Researcher: The surface this nanobody covers is a patch of helices and an adjoining loop on its target, an anti-sigma factor antagonist from a Chloroflexota bacterium.

The target sequence is MELNIREYKRANVVRVTGRVDASVAPKFEEALQQQVEGGHAHLILEMDGTDYISSAGVRALISAQKALKAKGGAVLLAQPSSRVKEVLDIAGLDALFQTFADTEAALGSV

The starting nanobody is DVQLQASGGGSVQAGGSLRLSCVASQNIQSFLSMGWYRQVPGSQRERVALIAEEFTLYAGSVEGRFTISRDNAKNSIYLQMNNLKPEDSAVYYCRAAGGKYYWGQGTQVTVSS

The predicted pose of the binder on its target:
């Protein structure tokens, strides 16, 4: 798992590359929470290169969503891979997160 | 293994109410989500309501008539169904999802006009 973080005027953008499996899920959660604690109410995840996400990884997304909703924002998914979409669909959480065709579209929404 | 025991189905006239219950054999806080699905013969199961942490999601067809809730102490979720319509008639299934997913047995809801 590799994380690349960039700050924009109204959002932080995290590119998530590789596998968010159970072994790295705590590190993933910590990275998201650090962005939530930043100044921005919106967090954009670029997930076109995310090959897999575990249930622990999804729980990290839900925790970030909860915290950002309390600030009037949300987690936004840019280009979620087919595997990420499948995992969310199986969990019934596909409607919980707004998805975008690319990062520019997600940035435009905030 | 996780077992989900659904109950509360029955027959009711249109405009009536029913409350479905689903009791899990383990701590429901360990799941990512729990929800209610329904199936009419010849169709796929469709999601009716879902609860994940504080978030709730509903099918548009149940617009403010149905309320999902969770009681962690009782390892249970509920579906309060108000102002029932004949088109709500179906077998209702409880579902829990995490790293794996689990279905309860169905409970029949029949709404007569």
């Amino acid at each position: 798992m590799e994380l690349n973080i960039r700050e924009y005027k109204r959002a932080n953008v995290v590119r998530v590359t590789g596998r968010v499996d159970a072994s790295v899920a705590p590190k993933f959660e910590e990275a998201l929470q650090q962005q939530v604690e930043g100044g921005h109410a919106h967090l954009i995840l670029e997930m076109d290169g995310t090959d897999y996400i575990s249930s622990a990884g999804v729980r990290a997304l839900i925790s970030a969503q909860k915290a950002l909703k309390a600030k009037g924002g949300a987690v936004l998914l840019a280009q979620p891979s087919s595997r990420v979409k499948e995992v969310l669909d199986i969990a019934g959480l596909d409607a919980l997160f707004q998805t975008f065709a690319d990062t520019e579209a997600a940035l435009g929404s905030v | 293994d996780v077992q989900l025991q659904a109950s509360g189905g029955g027959s009711v006239q249109a405009g009536g109410s029913l409350r479905l219950s689903c009791v899990a054999s383990q701590n429901i806080q360990s799941f990512l989500s729990m929800g209610w699905y329904r199936q009419v013969p010849g169709s796929q199961r469709e999601r009716v309501a879902l609860i994940a942490e504080e978030f709730t999601l509903y099918a548009g067809s149940v617009e403010g008539r149905f309320t999902i809730s969770r009681d962690n102490a009782k390892n249970s979720i509920y579906l309060q169904m108000n102002n029932l319509k004949p088109e709500d008639s179906a077998v209702y299934y409880c579902r829990a999802a995490g790293g794996k997913y689990y279905w309860g047995q169905g409970t029949q809801v029949t709404v007569s006009s």

Modeller: All structures and binding outcomes here are computed, not measured. Numbering runs sequentially along each chain, with no antibody scheme. The patch offers basic R59 and K66, a greasy stretch around I90, A91 and L93, and acidic D94. Each round is compared with the parent, the best design so far.

Researcher: What does F31L+L32G+L50E+A52I do to the nanobody?

Modeller: It ranks far lower, with no reliable placement on the target. In the parent, CDR1 residue L32 nestles against target S55, V58, R59 and A91, and glycine removes that side chain. L50E also puts a charge where CDR2 meets target G92. Either could be costly.

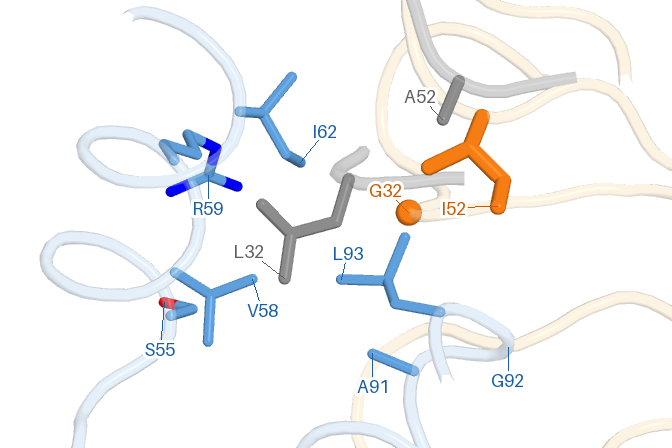
L32G and A52I near target V58, R59, A91 and L93, with old side chains gray, new ones orange and target residues blue. Throughout, dashed lines are the polar contacts of just the one model drawn; the text goes by what most predictions agree on, which may be fewer bonds.

Researcher: How about S30F+S33T, both in CDR1?

Modeller: That ranks worse. T33 keeps serine's hydrogen bond to the target A91 backbone and adds contact with L93. However, the backbone hydrogen bond from position 30 to target R59 disappears, as does binder E53's salt bridge to it. Loosening around R59 may outweigh the gain.

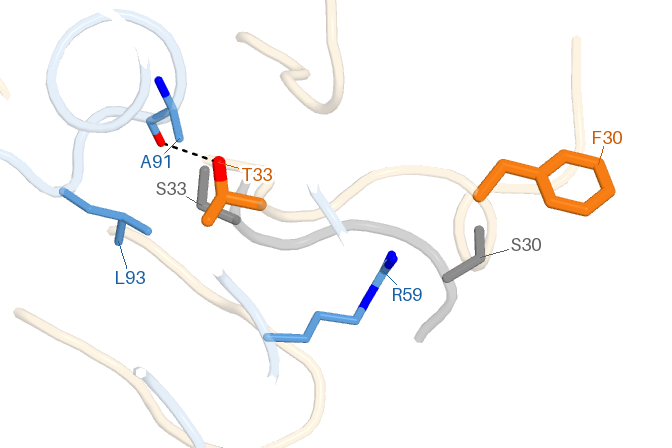
S33T and S30F with target R59, A91 and L93.

Researcher: And L32W+Y101N?

Modeller: The calculation strongly disfavors it and cannot place it with confidence. Tryptophan may be too large for leucine's niche, while asparagine gives up the CDR3 ring that rests on target I90. Their effects can't be separated.

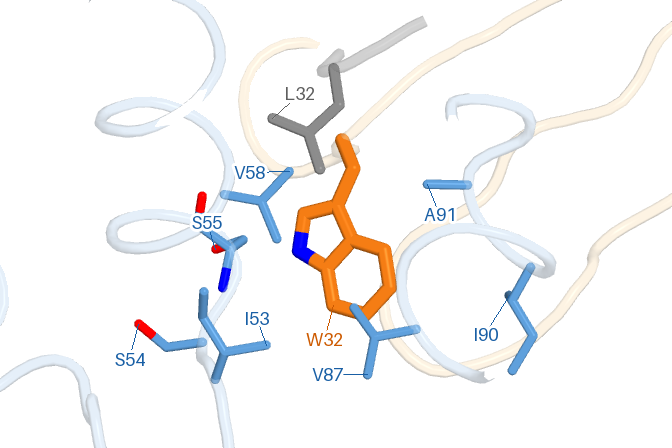
L32W among target S55, V58, I90 and A91.

Researcher: What happens with E54R+R95Y?

Modeller: It ranks about level, so the parent stays. In CDR3, Y95 preserves arginine's hydrogen bond to the target I90 backbone. In CDR2, R54 brings a like charge near target K66, but binder E53 moves its salt bridge from R59 to K66, perhaps compensating.

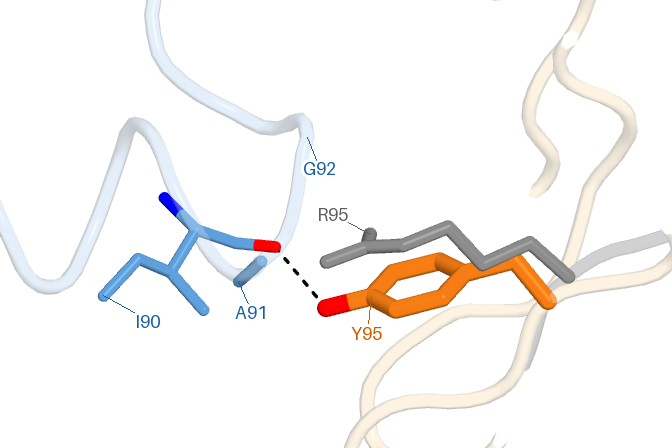
R95Y beside target I90, A91 and G92.

Researcher: Where does F31P+G98K land?

Modeller: Far lower, without a dependable pose. Binder F31 only grazes target R59, and G98 only grazes S55, so lost contacts explain little. Proline might distort CDR1 right beside L32.

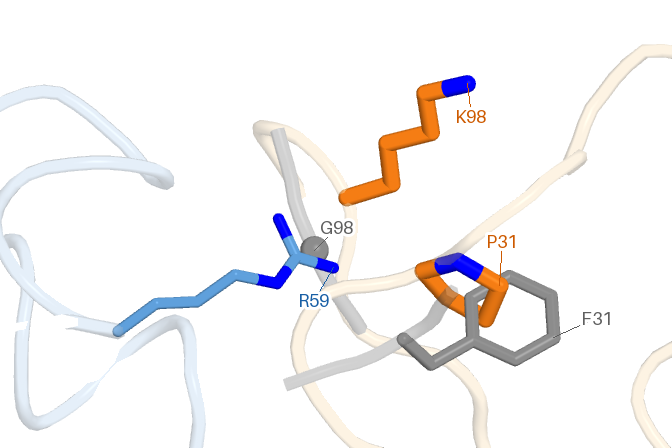
F31P and G98K, with target R59.

Researcher: What about Q29E+L32W+L57A+G98H?

Modeller: This ranks much worse, and its placement is uncertain. Tryptophan again replaces the snug L32, and alanine shortens the CDR2 side chain lying against target A95. The recurring L32W is a suspect, though it never appears alone.

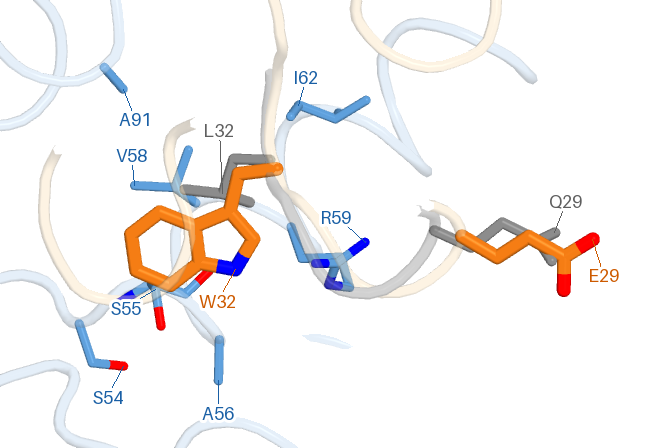
L32W and Q29E near target S55, V58 and R59, with the variant laid onto the parent's pose.

Researcher: And L32M+L57Y+G98L+Y101F?

Modeller: It is heavily disfavored, with no trustworthy pose. Methionine and phenylalanine retain the greasy character of the residues meeting target V58 and I90, so hydrophobicity alone seems insufficient. Leucine's branched shape may matter at 32, but the other swaps could be responsible.

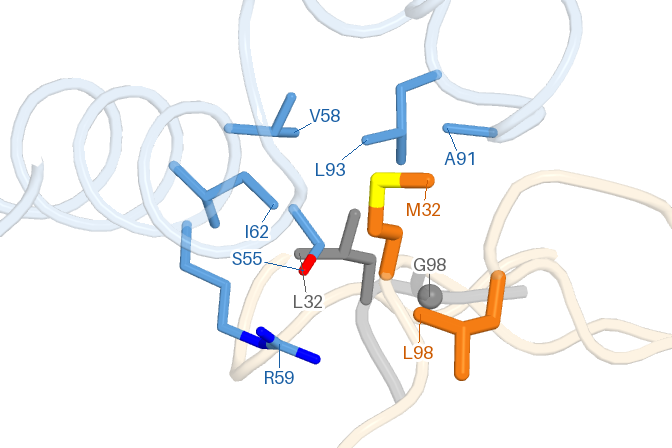
L32M and G98L with target S55, V58, R59 and A91.

Researcher: How does R95K+G98R fare in CDR3?

Modeller: It ranks lower. Lysine still donates a hydrogen bond to the target I90 backbone, and R98 only brushes target S55, as glycine does. The contacts don't explain the drop.

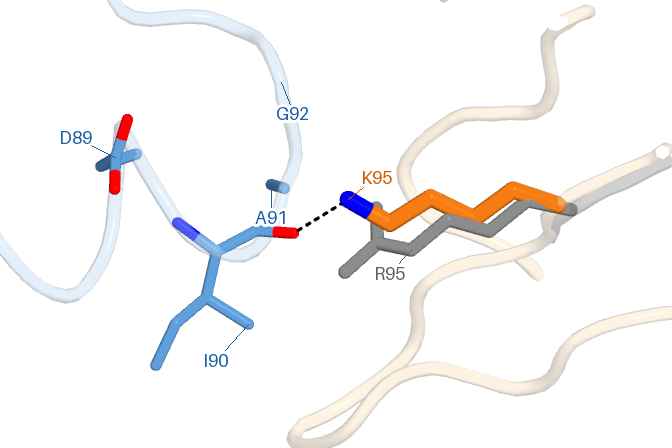
R95K beside target D89, I90, A91 and G92.

Researcher: What comes of S30D+F55L?

Modeller: The pair ranks higher and becomes the parent. D30 keeps the backbone hydrogen bond to target R59 and adds a negative charge that may suit that arginine. In CDR2, L55 holds on to target Q65, K66 and L96 but drops phenylalanine's contacts with I62 and K69. A smaller side chain may sit more comfortably there, though either swap could supply the gain.

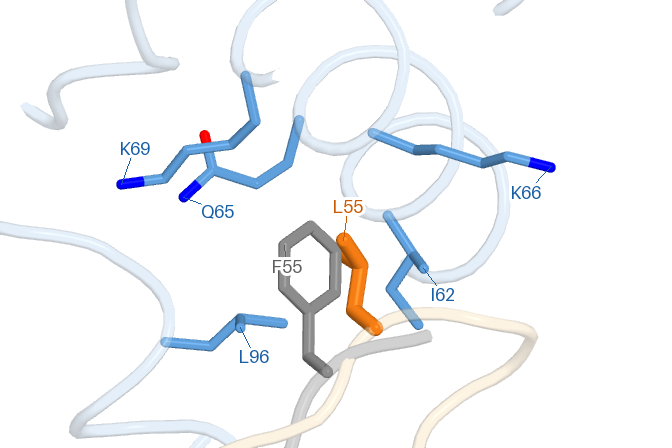
F55L against target I62, Q65, K66, K69 and L96.

Researcher: On that parent, what about D30N+E53D+L57F+A97G?

Modeller: The calculation favors it, and all four swaps carry forward. The shorter D53 forms a salt bridge with target K66, where glutamate reaches R59 and I62. F57 stays against target A95, while N30 and G97 make only faint contact. Binder L50 gains target L96, and framework R47 gains A95 while losing its hydrogen bond to G92. The nanobody may settle better toward that loop.

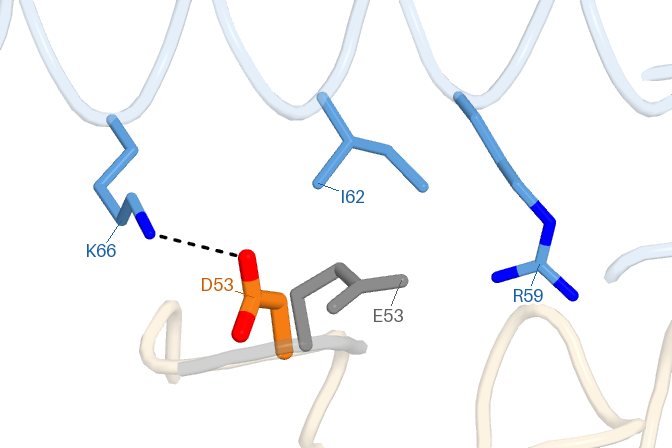
E53D with target R59, I62 and K66.

Researcher: Next, F31V+S33R+L55F+G97S?

Modeller: That ranks far worse, and no convincing pose emerges. The parent's small S33 hydrogen-bonds to the target A91 backbone and touches L93, a space arginine probably overfills. F55 is compatible with a pose in the starting design, so its return is a less likely cause.

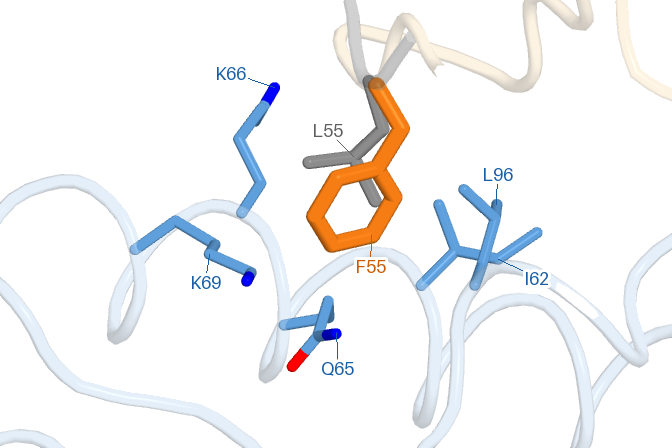
L55F near target I62, Q65, K66 and L96, with the variant laid onto the parent's pose.

Researcher: And F31Y+L50T+L55G+G97P?

Modeller: It ranks much lower and cannot be placed reliably. Binder L50 covers target G92 and L96, and L55 covers Q65, K66 and L96. Shrinking both plausibly strips away much of CDR2's hydrophobic contact, and proline may also strain CDR3.

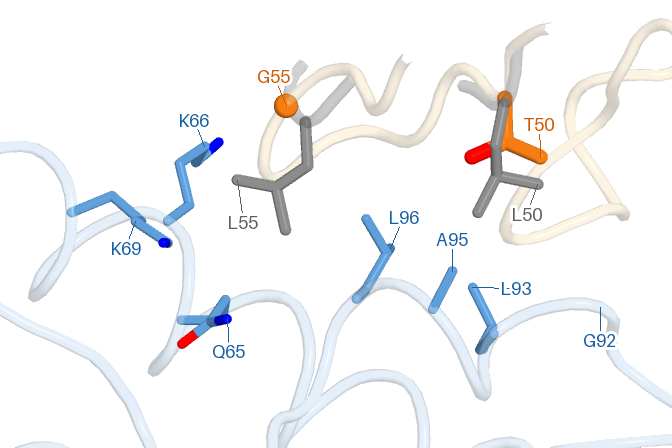
L55G and L50T near target Q65, K66, G92 and L96, with the variant laid onto the parent's pose.

Researcher: How does N30D+E54D+G98T+K100S do?

Modeller: It is disfavored by the calculation. Yet D30 restores the backbone hydrogen bond to target R59, and D54 adds a salt bridge to K66. In CDR3, T98 and S100 only skim the target around I90, so the contacts offer no clear reason.

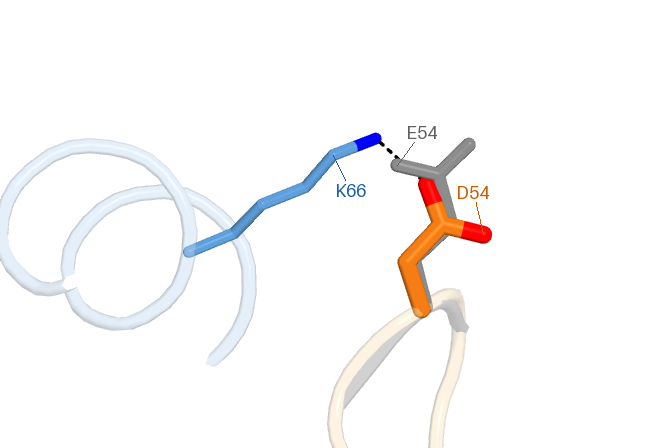
E54D beside target K66.

Researcher: What about just N30D+E54D?

Modeller: The ranking is essentially unchanged, and the parent stays. The same bonds to target R59 and K66 appear without a predicted binding gain, perhaps because exposed polar groups are already well served by water. The comparison points to G98T, K100S or both as the previous round's cost.

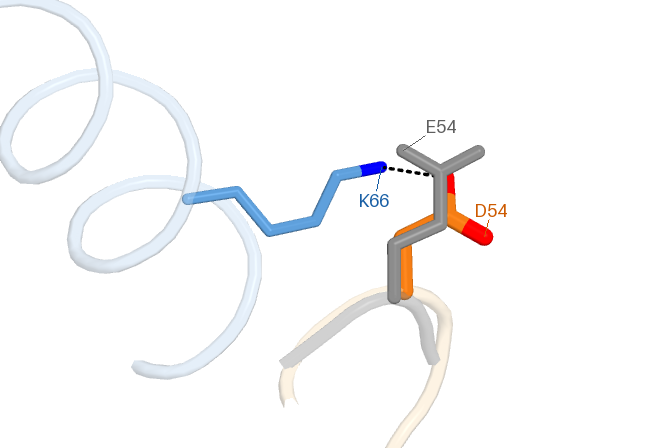
E54D and target K66.

Researcher: And N30D+L50F+G97N+G98A?

Modeller: The calculation puts it far lower, with no credible pose. D30 is tolerated elsewhere, so suspicion falls on the rest. Phenylalanine may crowd target G92 and L96, and replacing both glycines adds bulk and stiffness where CDR3 passes target I90 and A91.

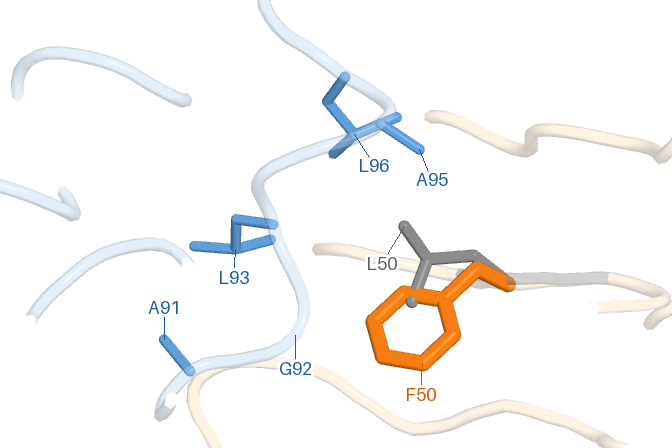
L50F near target G92, L93 and L96, with the variant laid onto the parent's pose.

Researcher: What does Q29D+E54D+F57Y+K100T give?

Modeller: It ties, roughly, and is not carried forward. D29 keeps glutamine's backbone hydrogen bond to target R59, Y57 rests on A95 as phenylalanine does, and T100 remains peripheral to I90. D54's salt bridge to target K66 again comes with no net gain.

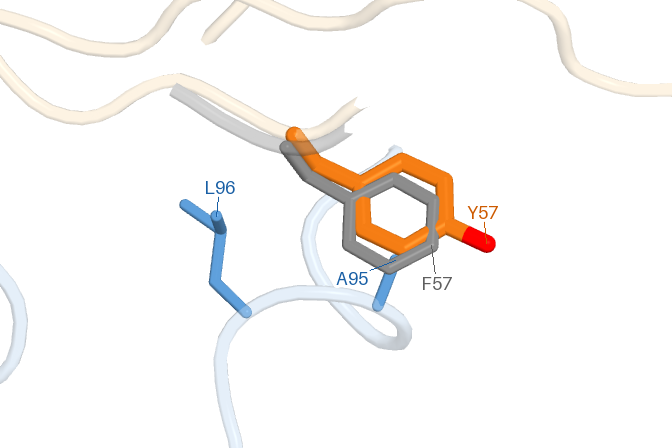
F57Y beside target A95 and L96.

Researcher: How about A52P+R95F?

Modeller: It ranks far worse. Binder R95 hydrogen-bonds to the backbone of target D89 and I90, whereas phenylalanine has no donor and merely leans on A91 and G92. Binder Y101 picks up D89 and P52 meets L93, but S33 loses its bond to A91, and R47 and L50 lose contacts. Since tyrosine and lysine both keep a bond to I90, the missing donor is a plausible cause, as is proline reshaping CDR2.

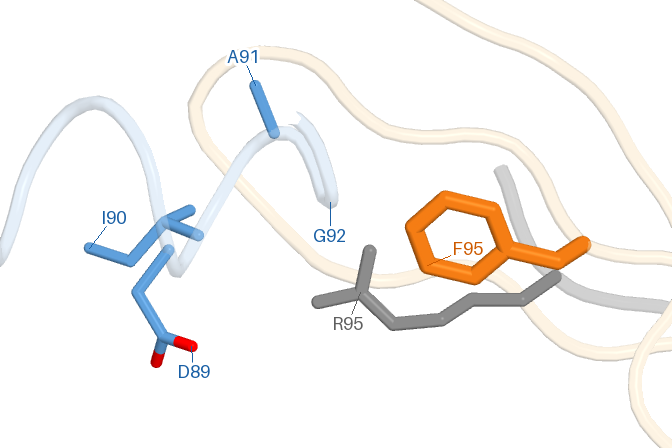
R95F with target D89, I90, A91 and G92.

Researcher: And N30D+F57K+G98S+G99T?

Modeller: This ranks better and becomes the parent. D30 regains the backbone hydrogen bond to target R59. K57 retains only slight contact with target A95, binder L50 leaves G92, and S98 and T99 just brush the region around I90. Lysine might suit nearby target D94, although no salt bridge between them is predicted. The contacts don't settle which swap helps.

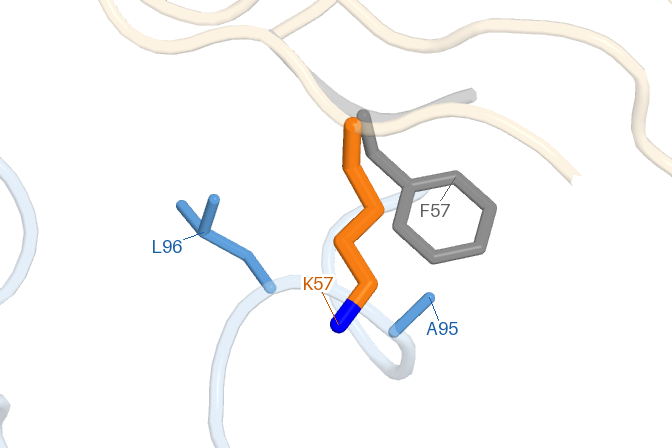
F57K beside target A95 and L96.

Researcher: Which design is best overall?

Modeller: That one, which ranks far higher than the start and has a confidently predicted interface. It carries S30D+E53D+F55L+L57K+A97G+G98S+G99T.

Its sequence is DVQLQASGGGSVQAGGSLRLSCVASQNIQDFLSMGWYRQVPGSQRERVALIADELTKYAGSVEGRFTISRDNAKNSIYLQMNNLKPEDSAVYYCRAGSTKYYWGQGTQVTVSS

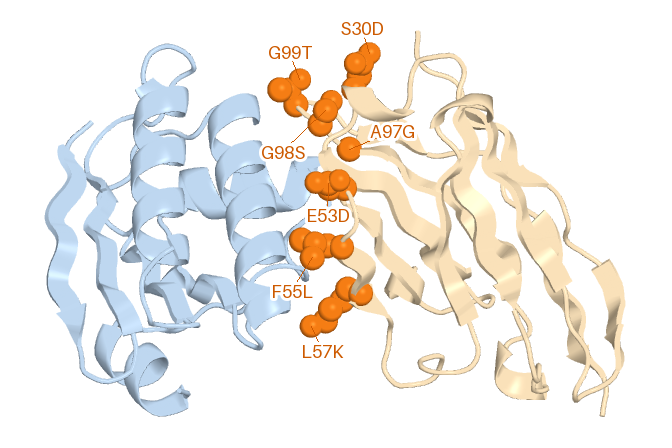
The whole final complex, with the target pale blue, the binder pale orange and side chains that differ from the start as orange spheres.

Researcher: So what does this target want from a binder?

Modeller: The predictions favor a compact hydrophobic core. That means binder L32 against target S55, V58, R59 and A91, L55 against Q65, K66 and L96, and Y101 on I90. They also favor hydrogen-bond donors for the target's backbone, with a small S33 at A91 and R95 at D89 and I90.

Around that core, the favored design pairs binder D53 with target K66 and binder R47 with target D94, while the backbone at 29 and 30 holds target R59. Position 57 accepts varied side chains, and an extra salt bridge from 54 brings no evident benefit.

The calculation disfavors designs that replace binder F31, L32 or L50, put arginine at 33, remove the donor at 95, or introduce proline into the loops. It also leans toward glycine at 97 and small residues at 98. Every swap comes in company, so these are inferences from groups of changes.